# Designing a helical minibinder against an AsnC/Lrp ligand-binding domain

The surface covered by the binder had two main parts. One was largely polar, formed by the target's N-terminus, a nearby loop and the end of a strand. The other was a more hydrophobic stretch near the C-terminus. The target was an AsnC/Lrp ligand-binding domain-containing transcription regulator from Lentisphaerota, possibly just one domain of the full protein.

Target sequence: MVTAFVLINLEDKDVRETGERLLELKGVAEVHAVAGEYDLVAVARVSANSELSELITDKIIHCPGVARTKTLFALQTYANLDLAKIFKVK

The binder had 94 residues and three helices.

Starting sequence: SINEAINEFNTLAHYGDVGFRQVARKGPKLRKLWKEYLRLERKYIKEFLRLVREYKRAGRSKRKRRRAYNKIKRLNKRMLKELQKLVRKVLALQ

Structure prediction before any mutation:
């Protein structure tokens, strides 16, 4: 699995509409409206590097309202997960 | 939608990767379950990517797109059941 964080600046600041459109893209797991240097953070979760490349270069960059992107590739994820809760096991 | 089904699969595999990896650190029996998870993940990712290509190749055919979509939904249900079996094995060793 490949995880990436796509940092997004918008040119028109239509944050809700653009965020909802991005969330509809294949491989976009969640979209956050953020404060600071960027307007949105899209969390990408895909099965292969080629799927991530397609998502970023073919879809996200061409989404109306998106001005700039910067991608942070996750090397390792550290978490304390409750597997029974996550997968709904009694 | 197809995108929701794809995102569901990717979520299952993400939490599987993170969760079973952390469990593997707790002992050799649990590390064996992590290796079992990796074999399962590889099998399901291979089939998932094949089905995504099937959906893309269906073009404008609503029938072929619906068939590929339904296959992905069934794959997700099967993967979830397999993951639940592995979780029960983890719980039994704790």
């Amino acid at each position: 699995m490949v995880t990436a964080f796509v940092l997004i600046n918008l040119e028109d600041k239509d944050v809700r509409e653009t965020g909802e459109r991005l969330l509809e893209l294949k491989g976009v797991a969640e979209v956050h409206a953020v404060a600071g240097e960027y307007d949105l953070v899209a969390v990408a979760r895909v099965s292969a590097n080629s799927e991530l490349s397609e998502l970023i270069t073919d879809k996200i960059i061409h989404c109306p309202g998106v001005a700039r992107t910067k991608t942070l590739f996750a090397l390792q994820t550290y978490a304390n997960l409750d597997l029974a809760k996550i997968f709904k096991v009694k | 939608s197809i995108n929701e089904a794809i995102n569901e699969f990717n979520t299952l595999a993400h939490y599987g990767d993170v969760g079973f990896r952390q469990v593997a650190r707790k002992g050799p029996k649990l590390r064996k379950l992590w290796k079992e998870y990796l074999r399962l993940e590889r099998k399901y990712i291979k089939e998932f990517l094949r089905l995504v290509r099937e959906y893309k190749r269906a073009g404008r055919s609503k029938r072929k797109r619906r068939r590929a979509y339904n296959k992905i939904k069934r794959l997700n249900k099967r993967m979830l059941k397999e993951l639940q079996k592995l979780v029960r094995k983890v719980l039994a060793l704790q």

Nothing was measured in the lab: all structures and outcomes were computed predictions. Every edit was made in the binder, and each trial was compared with the parent sequence, meaning the best design up to that point.

## Trial 1: Phe20Ile

Phe20, in the binder's first helix, packed against target Leu83. The bottom line on Phe20Ile was that predicted binding was unaffected, so the parent sequence stayed.

The shorter isoleucine made no steady contact with the target, while binder Leu91 picked up target Ala84. The phenylalanine's contact therefore seemed dispensable.

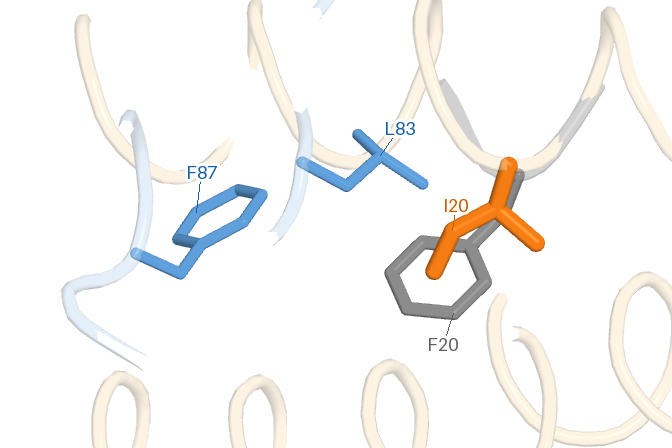
Phe20Ile near target Leu83 and Phe87, with the old side chain gray, the new one orange and target residues blue. Throughout, dashed lines are the polar contacts of just the one model drawn; the text goes by what most predictions agree on, which may be fewer bonds.

## Trial 2: Ala13Val + Phe20Met + Val87Phe

In helix 1, Ala13 lay against target Met1 and Phe20 against target Leu83. Val87, in helix 3, nestled among target Leu83, Ala84, Phe87 and Val89. The predicted interaction between the target and this variant suffered, and the edits were dropped.

The variant could not be placed on the target with confidence. Larger side chains at binder positions 13 and 87 may have crowded already occupied spaces, but no edit was tested alone.

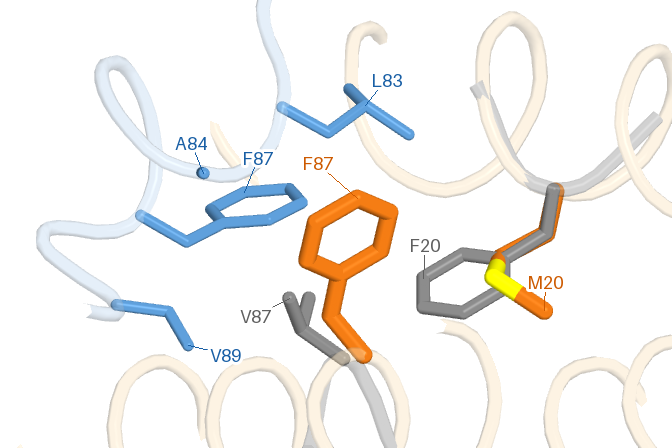
Val87Phe and Phe20Met with target Leu83, Ala84, Phe87 and Val89.

## Trial 3: Phe9Tyr + Ile45Val

Phe9 in helix 1 grazed target Ser47, and Ile45 in helix 2 grazed target Met1 and Ser47. The edits yielded a binder predicted to grip the target about as firmly as the parent sequence, which was retained.

Neither new residue held a steady contact. These conservative changes at the rim probably had little to lose.

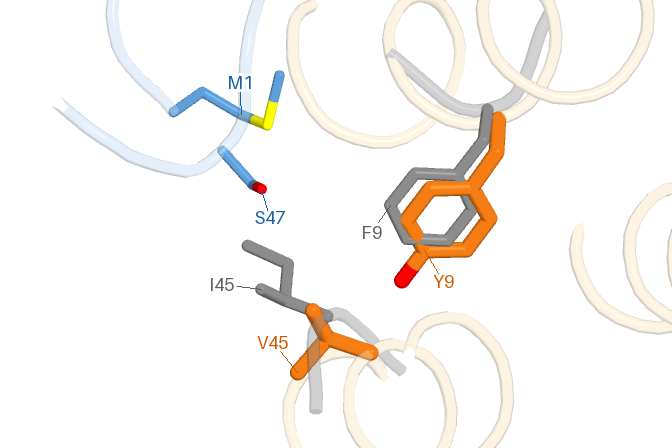
Ile45Val and Phe9Tyr near target Met1 and Ser47.

## Trial 4: Glu4Arg + Asn10Tyr

Both positions lay in helix 1. Glu4 had no steady partner, whereas Asn10 packed against target Met1, Arg45 and Val46 and hydrogen-bonded to target Ser47 and the Arg45 backbone. With this pair, the binder ended up binding better in the prediction, and both edits were carried forward.

Arg4 formed a salt bridge with target Glu24. Tyr10 gave up the asparagine's hydrogen bonds but spread across target Met1, Gly27, Arg45, Val46 and Ser47, donating or accepting a hydrogen bond at target Glu51. Charge pairing and broader packing were both plausible causes, and the trial did not separate them.

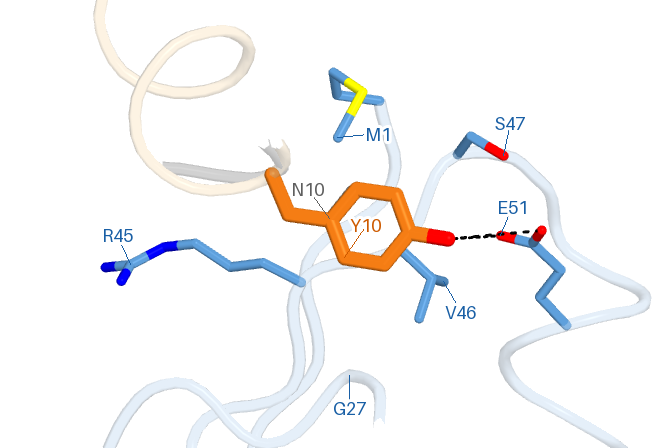
Asn10Tyr with target Met1, Gly27, Arg45, Val46, Ser47 and Glu51.

## Trial 5: Ile45Val + Leu49Ile

In helix 2, Ile45 brushed target Met1, and Leu49 brushed target Ser47 and Glu51. The variant's predicted affinity stayed about level with that of the parent sequence, and neither edit was kept.

Both replacements lacked steady target contacts. Swapping one aliphatic side chain for another presumably offered nothing new to the nearby polar groups.

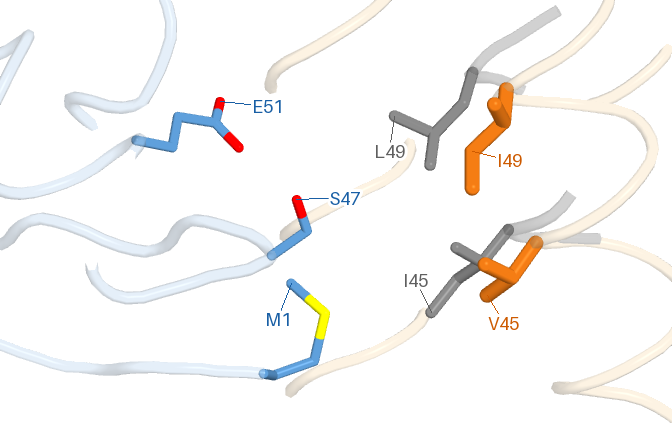
Leu49Ile and Ile45Val near target Met1, Ser47 and Glu51.

## Trial 6: Leu49His

Leu49 still made only glancing contact with target Ser47 and Glu51. The bottom line on Leu49His was improved predicted binding, and the variant became the parent sequence.

His49 hydrogen-bonded to both of those target residues. Because the edit stood alone, the gain belonged to it. The likely reason was that an imidazole can pair with a hydroxyl or a carboxylate, which leucine and isoleucine cannot.

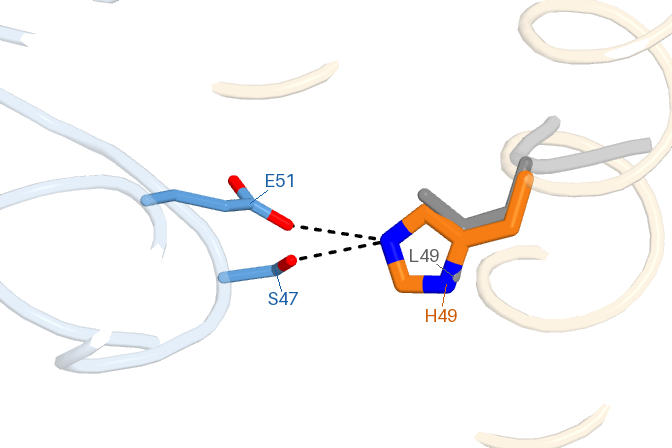
Leu49His with target Ser47 and Glu51.

## Trial 7: Asn3Lys + Val18Ala + Leu83Ile

In helix 1, Asn3 hydrogen-bonded to the backbone of target Glu24 and packed against target Lys26, while Val18 rested on target Thr77 and Leu81. The binder's Leu83, in helix 3, contacted target Phe87. The predicted interaction suffered badly, and the parent sequence stood.

Lys3 only skimmed target Glu24, and Ala18 scarcely reached the valine's former partners. Ile83 still met target Phe87. The lost backbone bond and the thinner hydrophobic packing were the likeliest causes, though their shares were unknown.

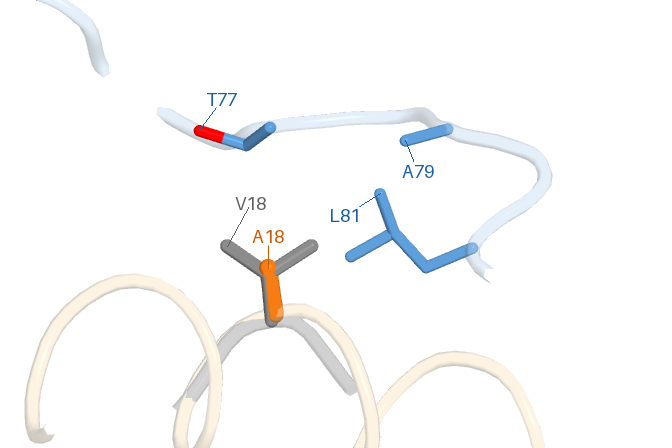
Val18Ala with target Thr77, Ala79 and Leu81.

## Trial 8: Asn7Phe + Gly16Asp + Ile45Ala

Asn7, in helix 1, hydrogen-bonded to the backbone of target Leu25, Gly27 and Val28. Gly16 lightly touched target Phe87, as Ile45 did target Met1. The edits yielded a binder predicted to grip far less firmly than the parent sequence, and they were discarded.

No reliable bound arrangement emerged. A phenyl ring cannot replace an amide's hydrogen bonds to a loop backbone, which made Asn7Phe a natural suspect. However, a charge beside target Phe87 or the shortened side chain at binder position 45 could also have contributed.

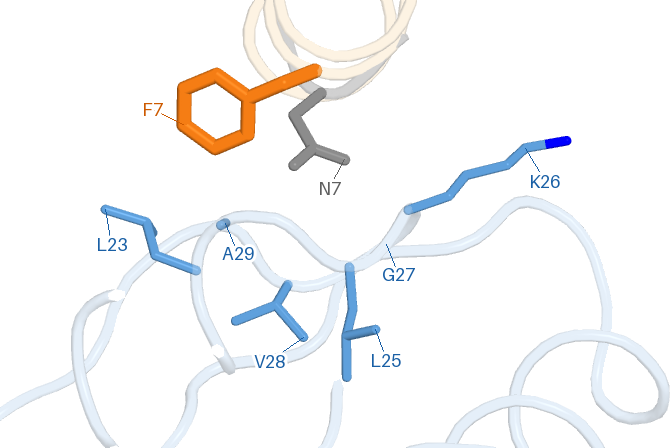
Asn7Phe with target Leu23, Leu25, Lys26, Gly27, Val28 and Ala29.

## Trial 9: Thr11Asn + Asp17Glu

In helix 1, Thr11 had no stable contact and Asp17 only just reached target Met1. As for this pair, the modelled binder ended up binding better, and both edits entered the parent sequence.

Glu17 packed against target Met1 and hydrogen-bonded to its backbone, while Asn11 grazed target Ala29 and Arg45. Binder Arg21 also engaged target Gln76. Glutamate's extra methylene may have supplied the reach to the target's N-terminus, although that edit was not isolated.

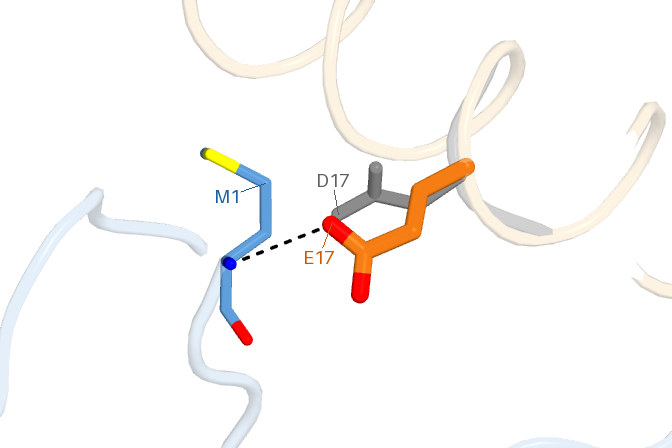
Asp17Glu with target Met1.

## Trial 10: Tyr69Leu + Leu80Phe

In helix 3, Tyr69 made no steady target contact and Leu80 packed against target Phe87. The variant's affinity was predicted to stay about level, so the parent sequence was unchanged.

Leu69 also stayed clear of the target. Phe80 contacted target Phe87 and Lys88, but binder Leu12 and Tyr15 lost their packing on that phenylalanine. Gains and losses may have cancelled.

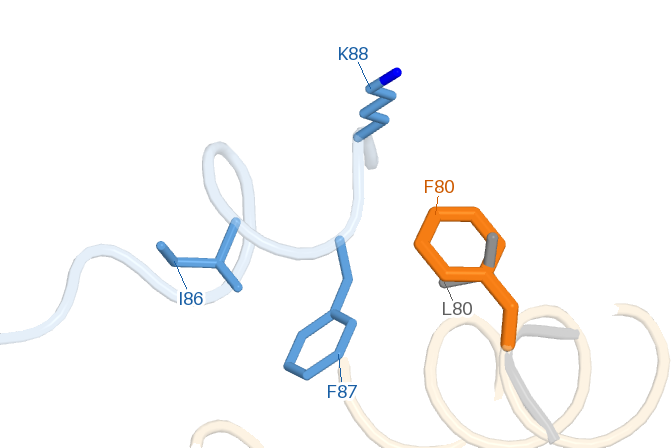
Leu80Phe with target Ile86, Phe87 and Lys88.

## Trial 11: Leu12Tyr + Gly19Arg + Leu80Tyr

Leu12 and Leu80 both packed against target Phe87, and Gly19 in helix 1 brushed target Leu81 and Leu83. The bottom line was poorer predicted binding, and none of the edits was kept.

Both tyrosines contacted target Phe87, with Tyr80 also hydrogen-bonding to its backbone, and Arg19 lay against target Leu83. Meanwhile, binder Arg21 lost its packing on target Gln76, and binder Gln22 traded target Asn80 and Leu81 for Ala79. The added bulk may have displaced this stretch of the target.

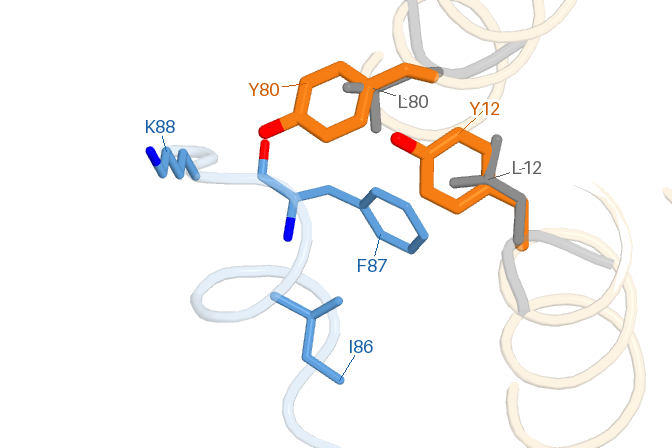
Leu80Tyr and Leu12Tyr with target Ile86, Phe87 and Lys88.

## Trial 12: His49Leu + Leu80Phe

His49 hydrogen-bonded to target Ser47 and Glu51, and Leu80 rested on target Phe87. The computed interaction with the target suffered, so the parent sequence remained.

Leu49 barely reached the histidine's partners, while Phe80 made the same exchange of contacts as in trial 10. Since that trial had been neutral and trial 6 had favored histidine, the lost hydrogen bonds were the more likely cause.

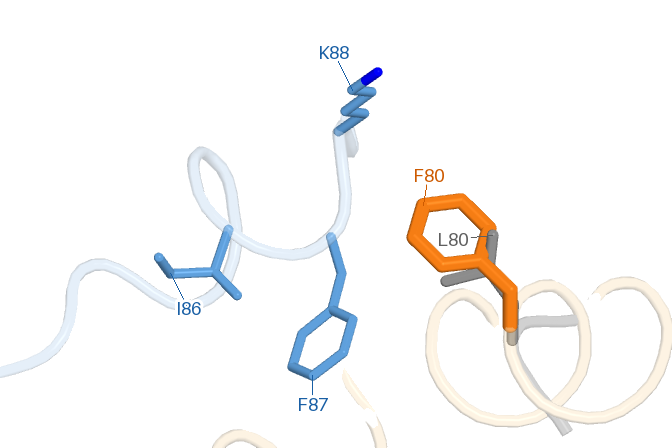
Leu80Phe beside target Ile86, Phe87 and Lys88.

## Trial 13: Leu12Phe + Gln22Ala

In helix 1, Leu12 contacted target Phe87. Gln22 packed against target Asn80 and Leu81 and hydrogen-bonded to the latter's backbone. The edits yielded a binder expected to grip about as firmly as the parent sequence, and they were not adopted.

Phe12 kept the contact with target Phe87, whereas Ala22 merely grazed target Ala79. Binder Arg21 gained a hydrogen bond to the backbone of target Thr77. The glutamine's contacts appeared either unimportant or readily compensated.

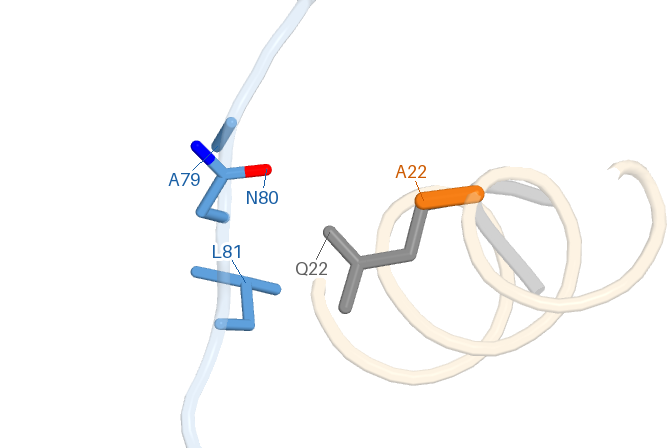
Gln22Ala with target Ala79, Asn80 and Leu81.

## Trial 14: Leu12Met + Val52Glu + Leu80Phe

Leu12 and Leu80 both lay against target Phe87, while Val52 in helix 2 had no steady partner. With these edits, the binder ended up binding better in the model, and all three were carried forward.

Glu52 formed a salt bridge with target Lys26. Phe80 packed against target Phe87 and Lys88, and Met12 only brushed that phenylalanine. Leu80Phe had brought no gain in earlier combinations, so the new charge pair was an appealing explanation. Flexible methionine might also have accommodated the ring better.

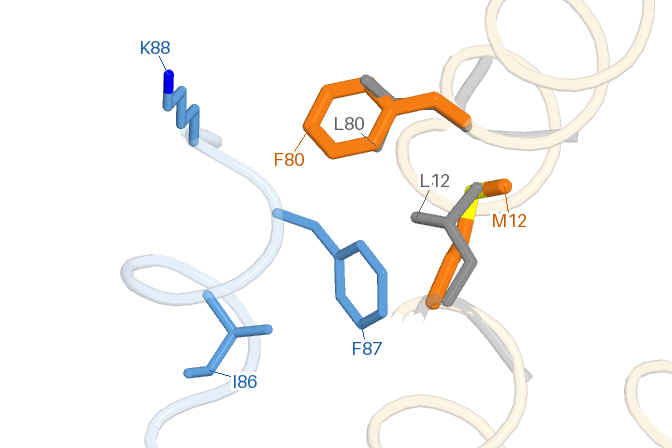
Leu80Phe and Leu12Met with target Ile86, Phe87 and Lys88.

## Trial 15: Tyr10Phe + Val18Ile + Val23Ile

In helix 1, Tyr10 covered target Met1, Gly27, Arg45, Val46 and Ser47 and hydrogen-bonded to target Glu51. Val18 packed against target Thr77 and Leu81, and Val23 skimmed target Leu83. The variant's predicted affinity stayed about level with that of the parent sequence, which was kept.

Phe10 preserved the packing without the hydrogen bond, suggesting that the ring mattered more than the hydroxyl. Ile18 retained the valine's partners, and Ile23 had no steady contact.

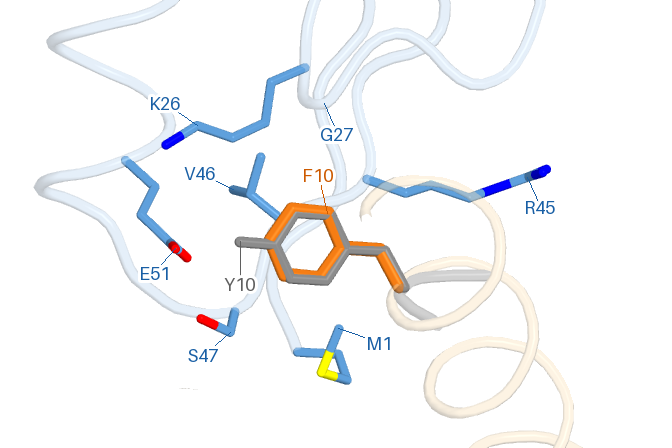
Tyr10Phe with target Met1, Lys26, Gly27, Arg45, Val46, Ser47 and Glu51.

## Trial 16: Tyr44Ala + Phe48Leu + Tyr55Trp

None of these helix 2 residues was in steady contact with the target. The bottom line was improved predicted binding, and the variant became the parent sequence.

The replacements did not engage the target either, so direct contacts did not explain the gain. Binder Asn7, Tyr10 and Ile45 gained packing on target Lys26, Glu51 and Ser47, respectively, while some other contacts disappeared. The binder's helices may have settled a little differently.

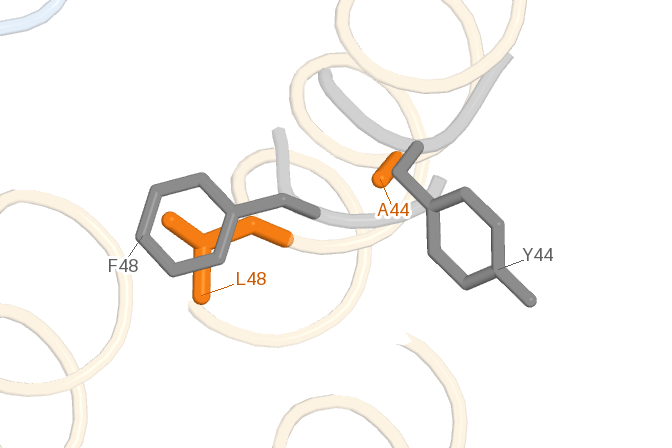
Tyr44Ala and Phe48Leu, with no target residue close enough to be drawn.

## Trial 17: Ile6Glu + Glu52Trp + Phe80His

Ile6 in helix 1 and Glu52 both packed against target Lys26, with Glu52 also forming the salt bridge. Phe80 contacted target Phe87 and Lys88. The predicted interaction suffered, and the edits were set aside.

Glu6 packed against target Lys26 but did not replace the salt bridge, and Trp52 hardly touched the lysine. His80 contacted target Phe87 and hydrogen-bonded to its backbone but lost target Lys88, while binder Val87 slipped off target Phe87. The missing charge pair, the reduced hydrophobic packing or both could have been responsible.

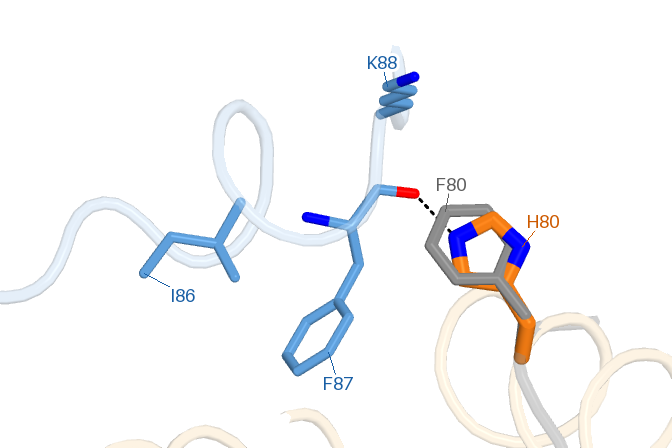
Phe80His with target Ile86, Phe87 and Lys88.

## Trial 18: Gln22Arg

Gln22 packed against target Asn80 and hydrogen-bonded to the backbone of target Leu81. Gln22Arg yielded a binder predicted to grip about as firmly as the parent sequence, so it was not taken up.

Arg22 packed against target Ala79 and Asn80 and hydrogen-bonded to both. Together with the alanine in trial 13, this suggested a tolerant position where polar contacts added little.

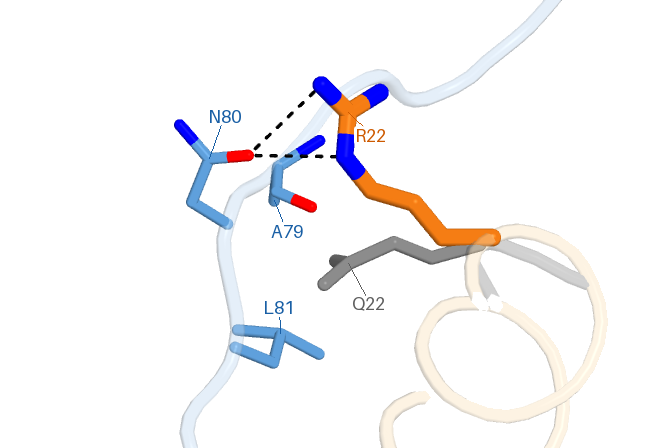
Gln22Arg with target Ala79, Asn80 and Leu81.

## The final design

The best design came from trial 16 and combined the edits of trials 4, 6, 9, 14 and 16. Its interface was modelled with confidence, and its predicted binding was far better than that of the starting sequence.

Final sequence: SINRAINEFYNMAHYGEVGFRQVARKGPKLRKLWKEYLRLERKAIKELHRLEREWKRAGRSKRKRRRAYNKIKRLNKRMFKELQKLVRKVLALQ

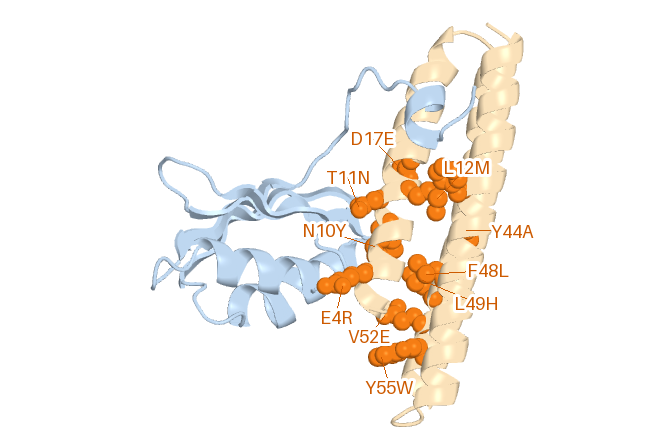
The final complex, with the target pale blue, the binder pale orange and side chains that differ from the start as orange spheres.

## What this target wanted from a binder

On the polar patch, the predictions favored side chains matched to nearby groups. The clearest case was binder His49 beside target Ser47 and Glu51. Support for other choices came from combined edits: an aromatic ring at binder position 10 over target Met1, Arg45 and Val46, Arg4 opposite target Glu24, Glu52 opposite target Lys26, and Glu17 reaching the target's N-terminus. Binder Asn3 and Asn7 supplied amides to the backbone around target residues 24 to 28, and variants replacing either fared far worse.

On the hydrophobic patch, the predictions favored valine or isoleucine at binder position 18 against target Thr77 and Leu81. They also favored nonpolar packing around target Phe87, supplied by binder Phe80, Leu83 and Val87. Binder positions 20 and 22 appeared more forgiving.

The predictions argued against an aliphatic residue at binder position 49. Less certainly, since other edits came with them, they disfavored extra bulk at binder positions 13 and 87, charges at 16 and 19, and polar rings at 80. A new hydrogen bond did not by itself signal better predicted binding, especially when neighboring packing was lost.